# Mutations in a minibinder against an oak ankyrin repeat protein

The target was an ankyrin repeat-containing protein from oak (Quercus), possibly a single domain of it.

Target sequence: MAERIGELNQVAHQGNINDFYNLIRNDVKLLEHIDELPFVDTLLHISVSAGQIPFSIEMMILKPSFVNKRNPNGDTPIHLALINGRTEMVRQFLQHNADLARVKGRECMTPLHYEGRV

Starting 72-residue binder: MSKKEFLEELKKILDELEDAAEEFAEAFEEYYGSLSDEEKEEIEKEANEIRYGRHRIRRSLYELQEAIEKME

Computed backbone of the complex, before any changes:
């Protein structure tokens, strides 16, 4: 259990989606186990901190419950993206989490670069 | 057929689907790797859609495996 979680954490840090699925192919309980633990760094916390955008998008879709989990410091994954200055990661969070996009407003999600097209 | 035997058969079918998805991806990348840089550029959008489709397939297979384990 602990060894496999360590491998998953390394894969999330590296952003390797194929290795992730190879690790969990025959052991779907690993993600469920992580989801049950309070105040831990989930795979989403790790990939966001490492700036692994494709992996982070995959996790948001596969395990939406990770999006609002708090790590030992009380930080959610979007909080870590903000702290680490991961601007593109923040955009992906807003794009994939409609409630956050609504709060931030459409000006944040429809960048000024596109308003002159018409 | 017992519940246990039925669920084991579904897991076998899912393994076969996972293997087939991997074979599809390997065949595509072998072809893609044989292309010149110019030819790769011409199909880059389609190639990315194929790779993205693989992620969707593997996600769906994981979800099916998860559902089967909940029936156990």
């Amino acid at each position: 259990m602990a060894e496999r979680i360590g491998e998953l954490n390394q894969v999330a840090h590296q952003g390797n989606i194929n290795d992730f699925y190879n690790l969990i192919r025959n052991d779907v309980k690993l993600l469920e186990h992580i989801d049950e633990l309070p105040f831990v760094d989930t795979l989403l916390h790790i990939s966001v901190s490492a700036g692994q955008i494709p992996f982070s998008i995959e996790m948001m879709i596969l395990k939406p419950s990770f999006v609002n989990k708090r790590n030992p410091n009380g930080d959610t994954p979007i909080h870590l993206a903000l702290i680490n200055g991961r601007t593109e990661m923040v955009r992906q969070f807003l794009q994939h989490n409609a409630d956050l996009a609504r709060v931030k407003g459409r000006e944040c999600m429809t960048p000024l670069h596109y308003e002159g097209r018409v | 057929m017992s519940k246990k035997e039925f669920l084991e058969e579904l897991k076998k079918i899912l393994d076969e689907l996972e293997d087939a998805a991997e074979e599809f991806a390997e065949a595509f990348e072998e072809y893609y790797g044989s292309l010149s840089d110019e030819e790769k550029e011409e199909i880059e959008k389609e190639a990315n859609e194929i790779r993205y489709g693989r992620h969707r397939i593997r996600r769906s297979l994981y979800e099916l495996q998860e559902a089967i384990e909940k029936m156990e």

The site was largely helical. Target residues Ile17, Tyr21, Ile24, Val28, Leu31, Ile61 and Leu62 offered nonpolar surface, interspersed with Asn18, Asn22, Arg25, Lys29, Glu32, Glu58 and Lys63. All structures and effects on binding described here were computational predictions, not measurements. A script chose the mutations, applying each step to the best design so far.

## The binder's second helix

Step 1 introduced R59A/Q65R. Binder Arg59 had formed a salt bridge with target Glu58 and lain against Ile61 and Leu62, while binder Gln65 rested on target Val28. The variant ranked worse and was dropped. It could not be placed reliably on the target, perhaps because alanine supplied neither arginine's charge nor its long aliphatic stem, though Q65R may have contributed.

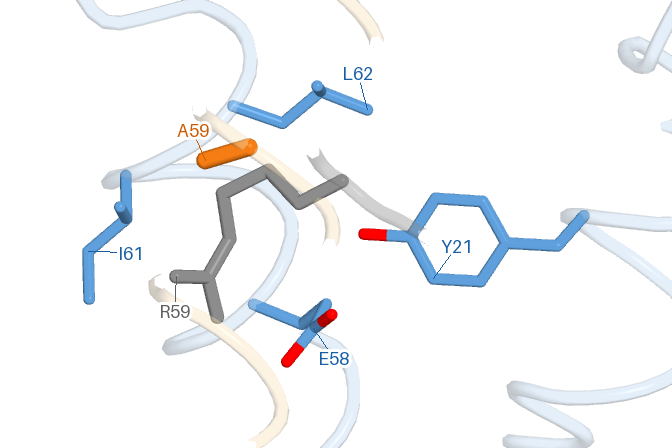
R59A near target Tyr21, Glu58, Ile61 and Leu62, with the old side chain gray, the new one orange and target residues blue. Throughout, dashed lines are the polar contacts of just the one model drawn; the text follows the consensus of the predictions, so the two can differ.

Step 2, R58Q/R59W, replaced the same arginine and binder Arg58, which had touched target Tyr21 and hydrogen-bonded to Asn22. This pair underperformed in silico and was discarded. Its binding mode was also uncertain; tryptophan, although large, could not have preserved the salt bridge.

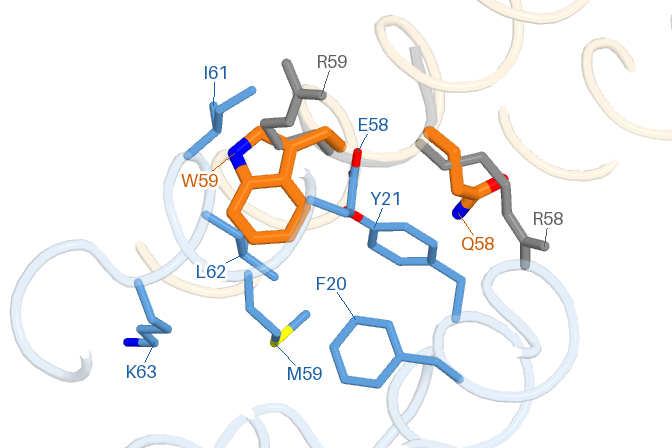
R58Q/R59W laid onto the earlier design's pose, near target Tyr21, Glu58, Ile61 and Leu62.

Step 3 combined R58Q with E66L, removing the salt bridge between binder Glu66 and target Lys63. The combination was predicted to boost binding and became the best design so far. Binder Gln58 stayed against target Tyr21 and hydrogen-bonded to Asn18, while binder Leu66 met target Val28, Lys29 and Glu32. Covering the valine and those side-chain stems plausibly outweighed the lost charge pair, but neither mutation was tested alone. The result also pointed to R59W as the likelier liability in step 2.

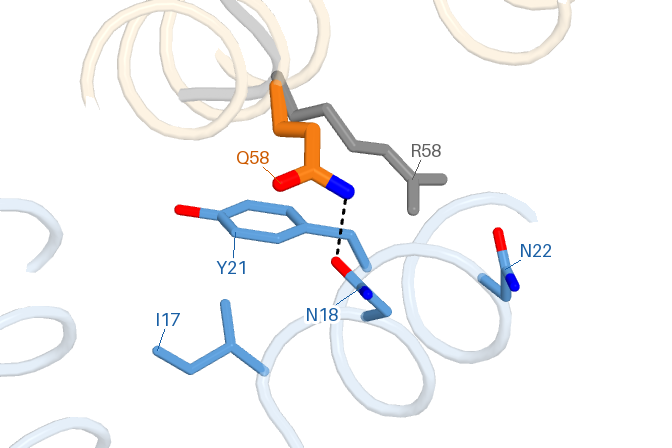
R58Q beside target Ile17, Asn18, Tyr21 and Asn22.

## Around target Arg25 and Lys29

In step 4, E18L/K70E altered binder Glu18, which lay against target Arg25, and binder Lys70, which grazed target Lys29 and Glu32. The change was predicted to destabilize the complex and was not kept. Binder Leu18 scarcely reached the arginine, Glu70 found no lasting partner, and Leu66 left target Lys29. Looser packing at either end may have been responsible.

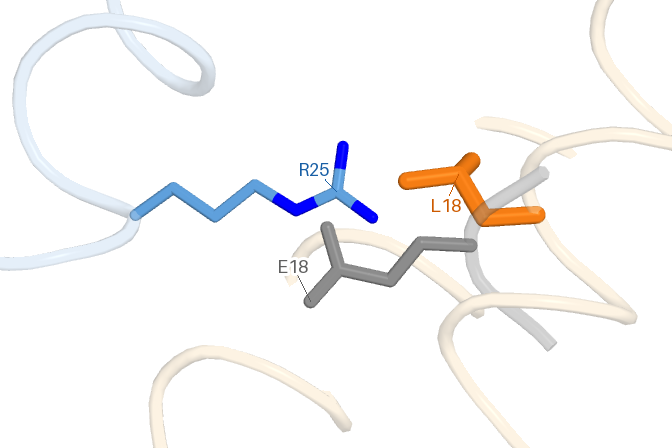
E18L beside target Arg25, with the old binder laid onto the new pose.

Step 5, E18A/E69F, changed binder Glu18 along with Glu69, which had touched target Val28 and shared a backbone hydrogen bond with Lys29. The ranking was essentially unchanged, so the earlier design stood. Binder Ala18 still touched target Arg25, and binder Phe69 lay on target Val28 and Lys29. Either both glutamates were dispensable or the effects cancelled.

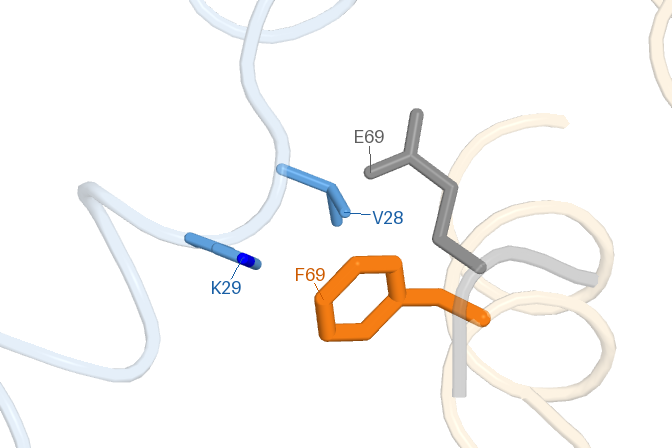
E69F beside target Val28 and Lys29.

## The central face and its flanks

Step 6 made the single mutation H55R, where the binder's histidine had rested on target Ile17. Arginine outperformed it in silico and was carried forward. It kept that contact, reached target Glu58 and hydrogen-bonded to Asn18. Its length and positive charge probably suited a spot where nonpolar surface adjoined an amide and an acid.

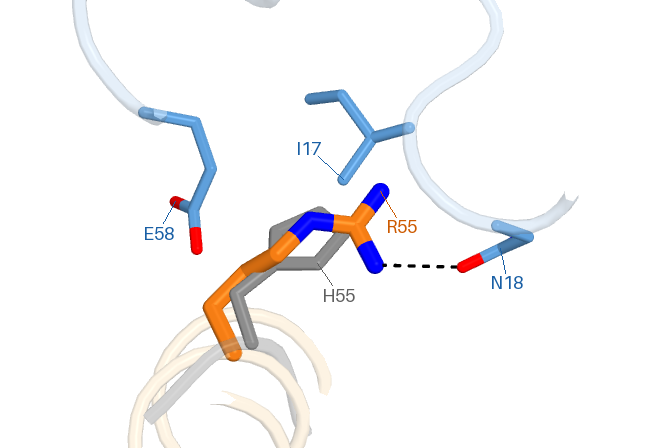
H55R beside target Ile17, Asn18 and Glu58.

Step 7 tested Y62F/Q65I. Binder Tyr62 had nestled among target Ile24, Val28, Leu31 and Leu62, hydrogen-bonding to the Val28 backbone; binder Gln65 had touched Val28 and hydrogen-bonded to the backbone of target Arg25. The variant ranked far worse and was rejected. No dependable pose emerged. Both mutations removed hydrogen-bonding groups, suggesting that nonpolar bulk alone was insufficient here, although their contributions were not separated.

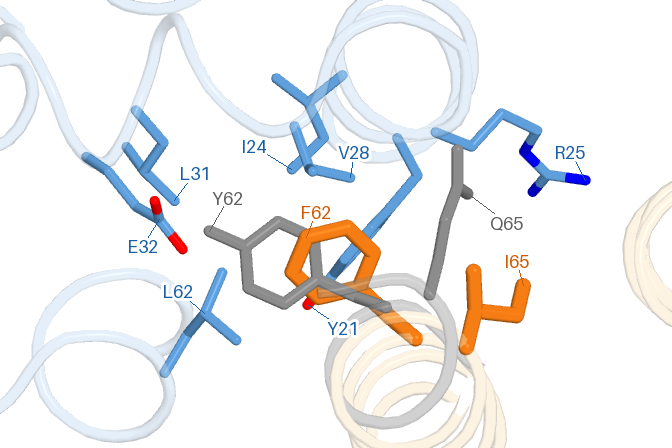
Y62F/Q65I near target Ile24, Arg25, Val28, Leu31 and Leu62.

Step 8 brought in E18F/D37E. Binder Glu18 by then formed a salt bridge with target Arg25 as well as lying against it, whereas binder Asp37 had no lasting target contact. The pair was predicted to stabilize the complex and became the best design so far. Binder Phe18 spread across target Tyr21, Asn22 and Arg25, while Glu37 remained outside the interface. The ring was the likelier cause, since a flat aromatic face can pack against both tyrosine and arginine, but it was not tested alone.

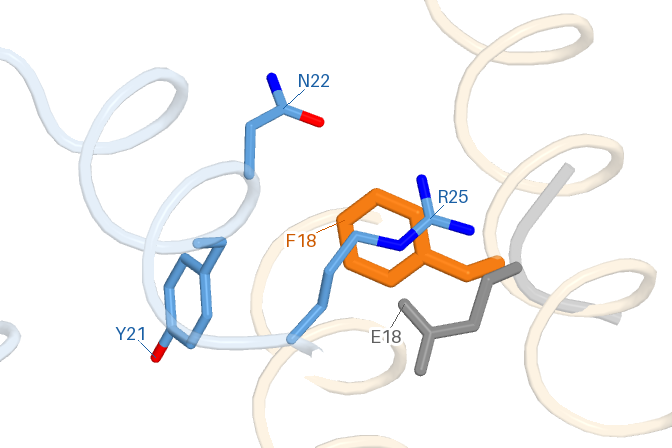
E18F beside target Tyr21, Asn22 and Arg25.

## Around target Ile17 and Asn18

Step 9 applied R55H alone, replacing the binder arginine that spanned target Ile17, Asn18 and Glu58. The reversion was predicted to diminish binding sharply and was dropped. Histidine retained only Ile17, and binder Phe18 lost target Tyr21 and Asn22. Arginine's reach therefore seemed to help seat the first helix too.

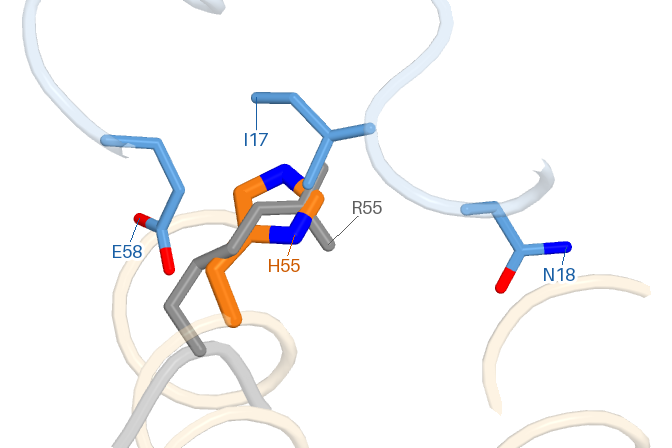
R55H beside target Ile17, Asn18 and Glu58.

In step 10, K11L/R54N changed binder Lys11, which had no persistent target contact, and binder Arg54, which only brushed target Asn18. The variant ranked far worse and was set aside. Neither new residue engaged the target, yet binder Phe18 again left target Tyr21 and Asn22, hinting at an indirect effect.

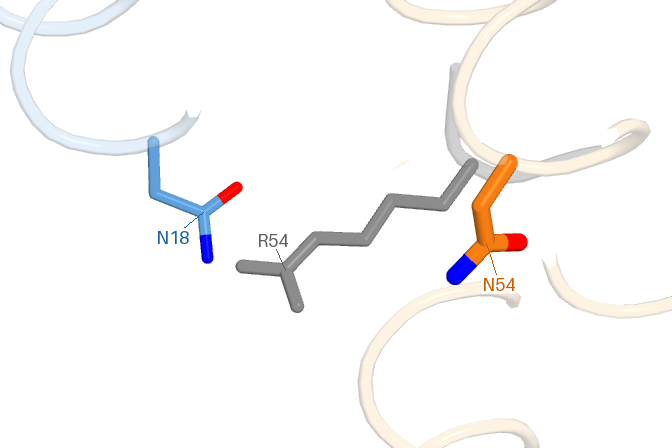
R54N near target Asn18.

Step 11 tested R54N by itself, at that same marginal contact with target Asn18. It too underperformed badly in silico and was rejected, so K11L was not needed for a large loss. Binder Glu22 gained a hydrogen bond to target Asn22, but binder Arg55 lost its bond to target Asn18, and binder Phe18 gave up the same contacts. Asparagine favors helices less than arginine does and may have disturbed the local geometry.

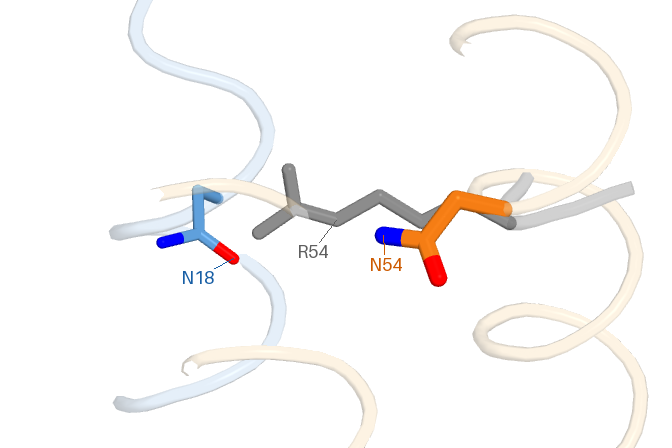
The single mutation R54N near target Asn18.

Step 12, A20I/R55H, changed binder Ala20, which lay outside the interface, and Arg55, the partner of target Ile17, Asn18 and Glu58. Binding was predicted to diminish greatly, and the pair was discarded. Binder Ile20 found no partner; His55 touched target Ile17 and Glu58 but lacked the hydrogen bond to Asn18. As in step 9, R55H could have accounted for the loss.

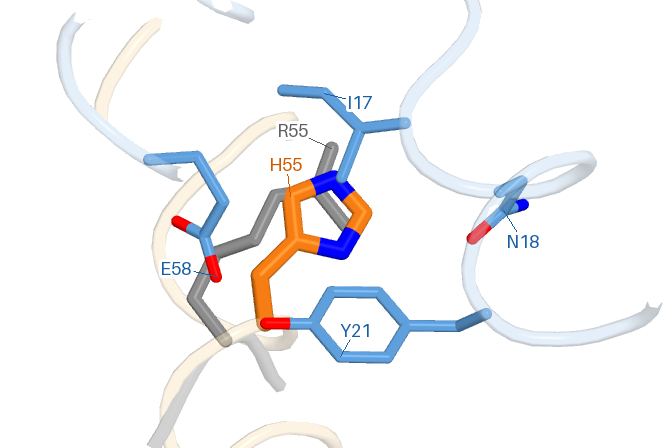
R55H among target Ile17, Asn18, Tyr21 and Glu58.

Step 13 introduced E22S/K70R. Binder Glu22 had only skimmed target Asn18, and binder Lys70 had no stable contact. The mutations were predicted to destabilize the complex markedly and were not retained. Binder Ser22 lost touch with the target, Arg70 grazed target Glu32, and binder Phe18 slipped off target Tyr21 and Asn22. The mutated residues' own contacts did not explain so large an effect.

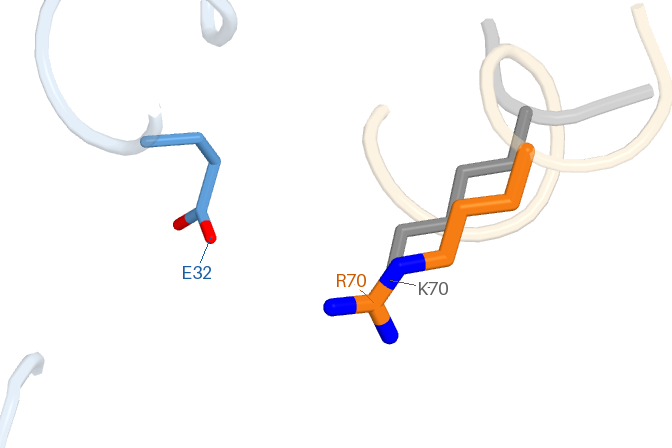
K70R near target Glu32.

Step 14 paired E44S, at a binder position away from the interface, with R55H, again replacing the arginine beside target Ile17, Asn18 and Glu58. This variant ranked worse and was dropped. Histidine kept only Ile17, and binder Phe18 lost the same partners. Binder Ser44 made no lasting contact, leaving it unclear why the penalty was milder than for R55H alone.

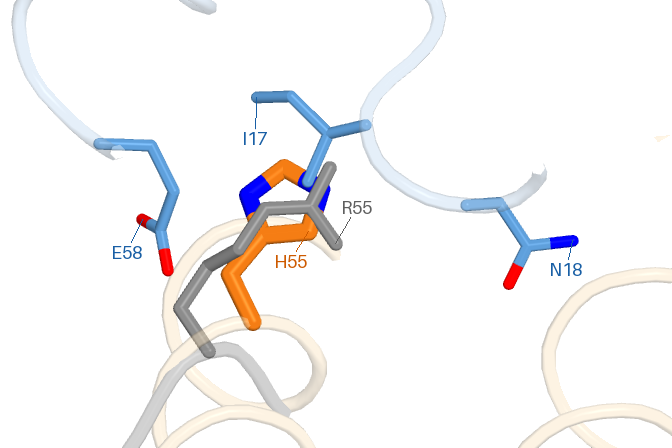
R55H near target Ile17, Asn18 and Glu58.

## Across both binder helices

Step 15 made R59L/E69A. Binder Arg59 had paired with target Glu58 and lain along Ile61 and Leu62; binder Glu69 had rested on target Lys29. The variant ranked far worse and was rejected. As with alanine and tryptophan at position 59, the pose was unreliable, consistent with a need for the salt bridge, although each replacement came with a second mutation.

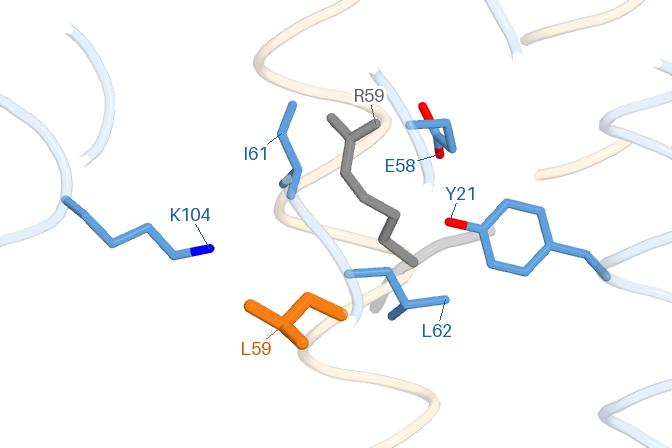
R59L near target Tyr21, Glu58, Ile61 and Leu62.

Step 16, E9K/A20I, altered binder Glu9 and Ala20, neither in sustained contact with the target. The pair underperformed in silico and was not kept. The new residues also stayed clear, but binder Phe18 lost target Tyr21 and Asn22. The first helix may have shifted; direct contacts offered no explanation.

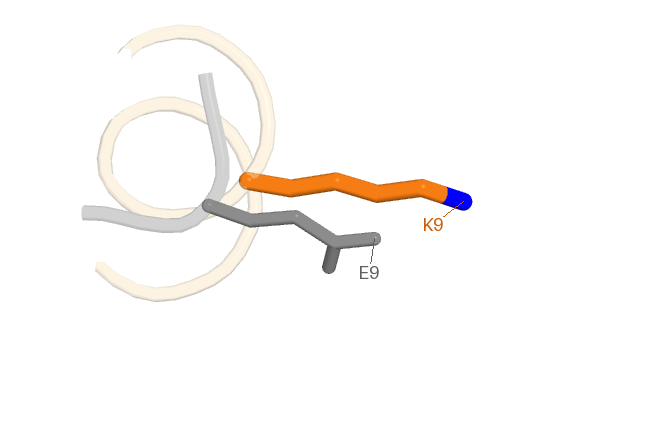
E9K, with no target residue close enough to be drawn.

Step 17 tested F18R/E69N. Binder Phe18 had covered target Tyr21, Asn22 and Arg25, and binder Glu69 had touched target Lys29. The change was predicted to destabilize the complex substantially and was discarded. Binder Arg18 touched only target Arg25, bringing like charges together, while binder Asn69 just grazed target Val28. Repulsion and lost packing probably both contributed.

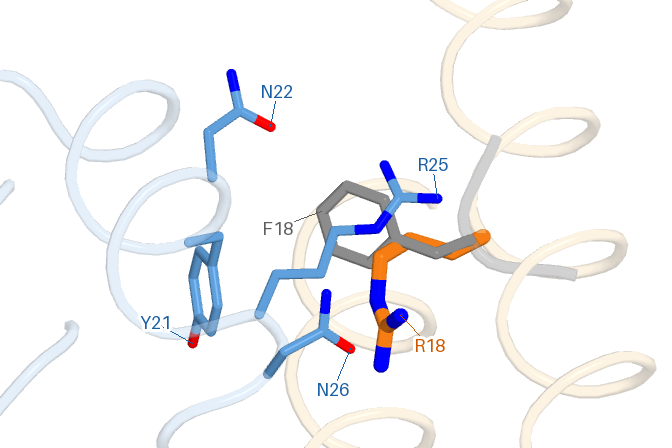
F18R near target Tyr21, Asn22, Arg25 and Asn26.

## The resulting interface

The best design overall came from step 8 and carried E18F/D37E/H55R/R58Q/E66L. It ranked far better than the start, and its interface was predicted with confidence.

Final binder: MSKKEFLEELKKILDELFDAAEEFAEAFEEYYGSLSEEEKEEIEKEANEIRYGRRRIQRSLYELQLAIEKME

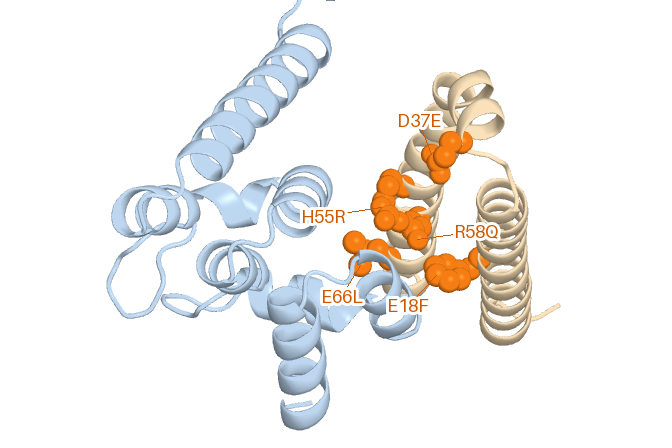
The final complex, with the target pale blue, the binder pale orange and side chains differing from the start as orange spheres.

The predictions favored long, positively charged side chains near target Glu58: binder Arg55, also reaching target Ile17 and Asn18, and binder Arg59, combining a salt bridge with packing on target Ile61 and Leu62. Arg55 had the most direct support. Around target Val28, they favored nonpolar contact that retained hydrogen-bonding groups, as provided by binder Tyr62, Gln65 and Leu66; the tyrosine finally hydrogen-bonded to target Glu32. Binder Gln58 supplied an amide for target Asn18. Target Arg25 was best met by an aromatic ring at binder position 18, extending to target Tyr21 and Asn22, with salt bridges from binder Asp15 and Asp19.

The predictions argued against histidine at binder position 55 and asparagine at 54. Less certainly, because the mutations came in pairs, they disfavored neutral residues at 59, removal of the polar groups at 62 and 65, and positive charge facing target Arg25. Positions with little direct contact were not necessarily free to vary, since changing them repeatedly coincided with weaker predicted binding and reduced packing by binder Phe18.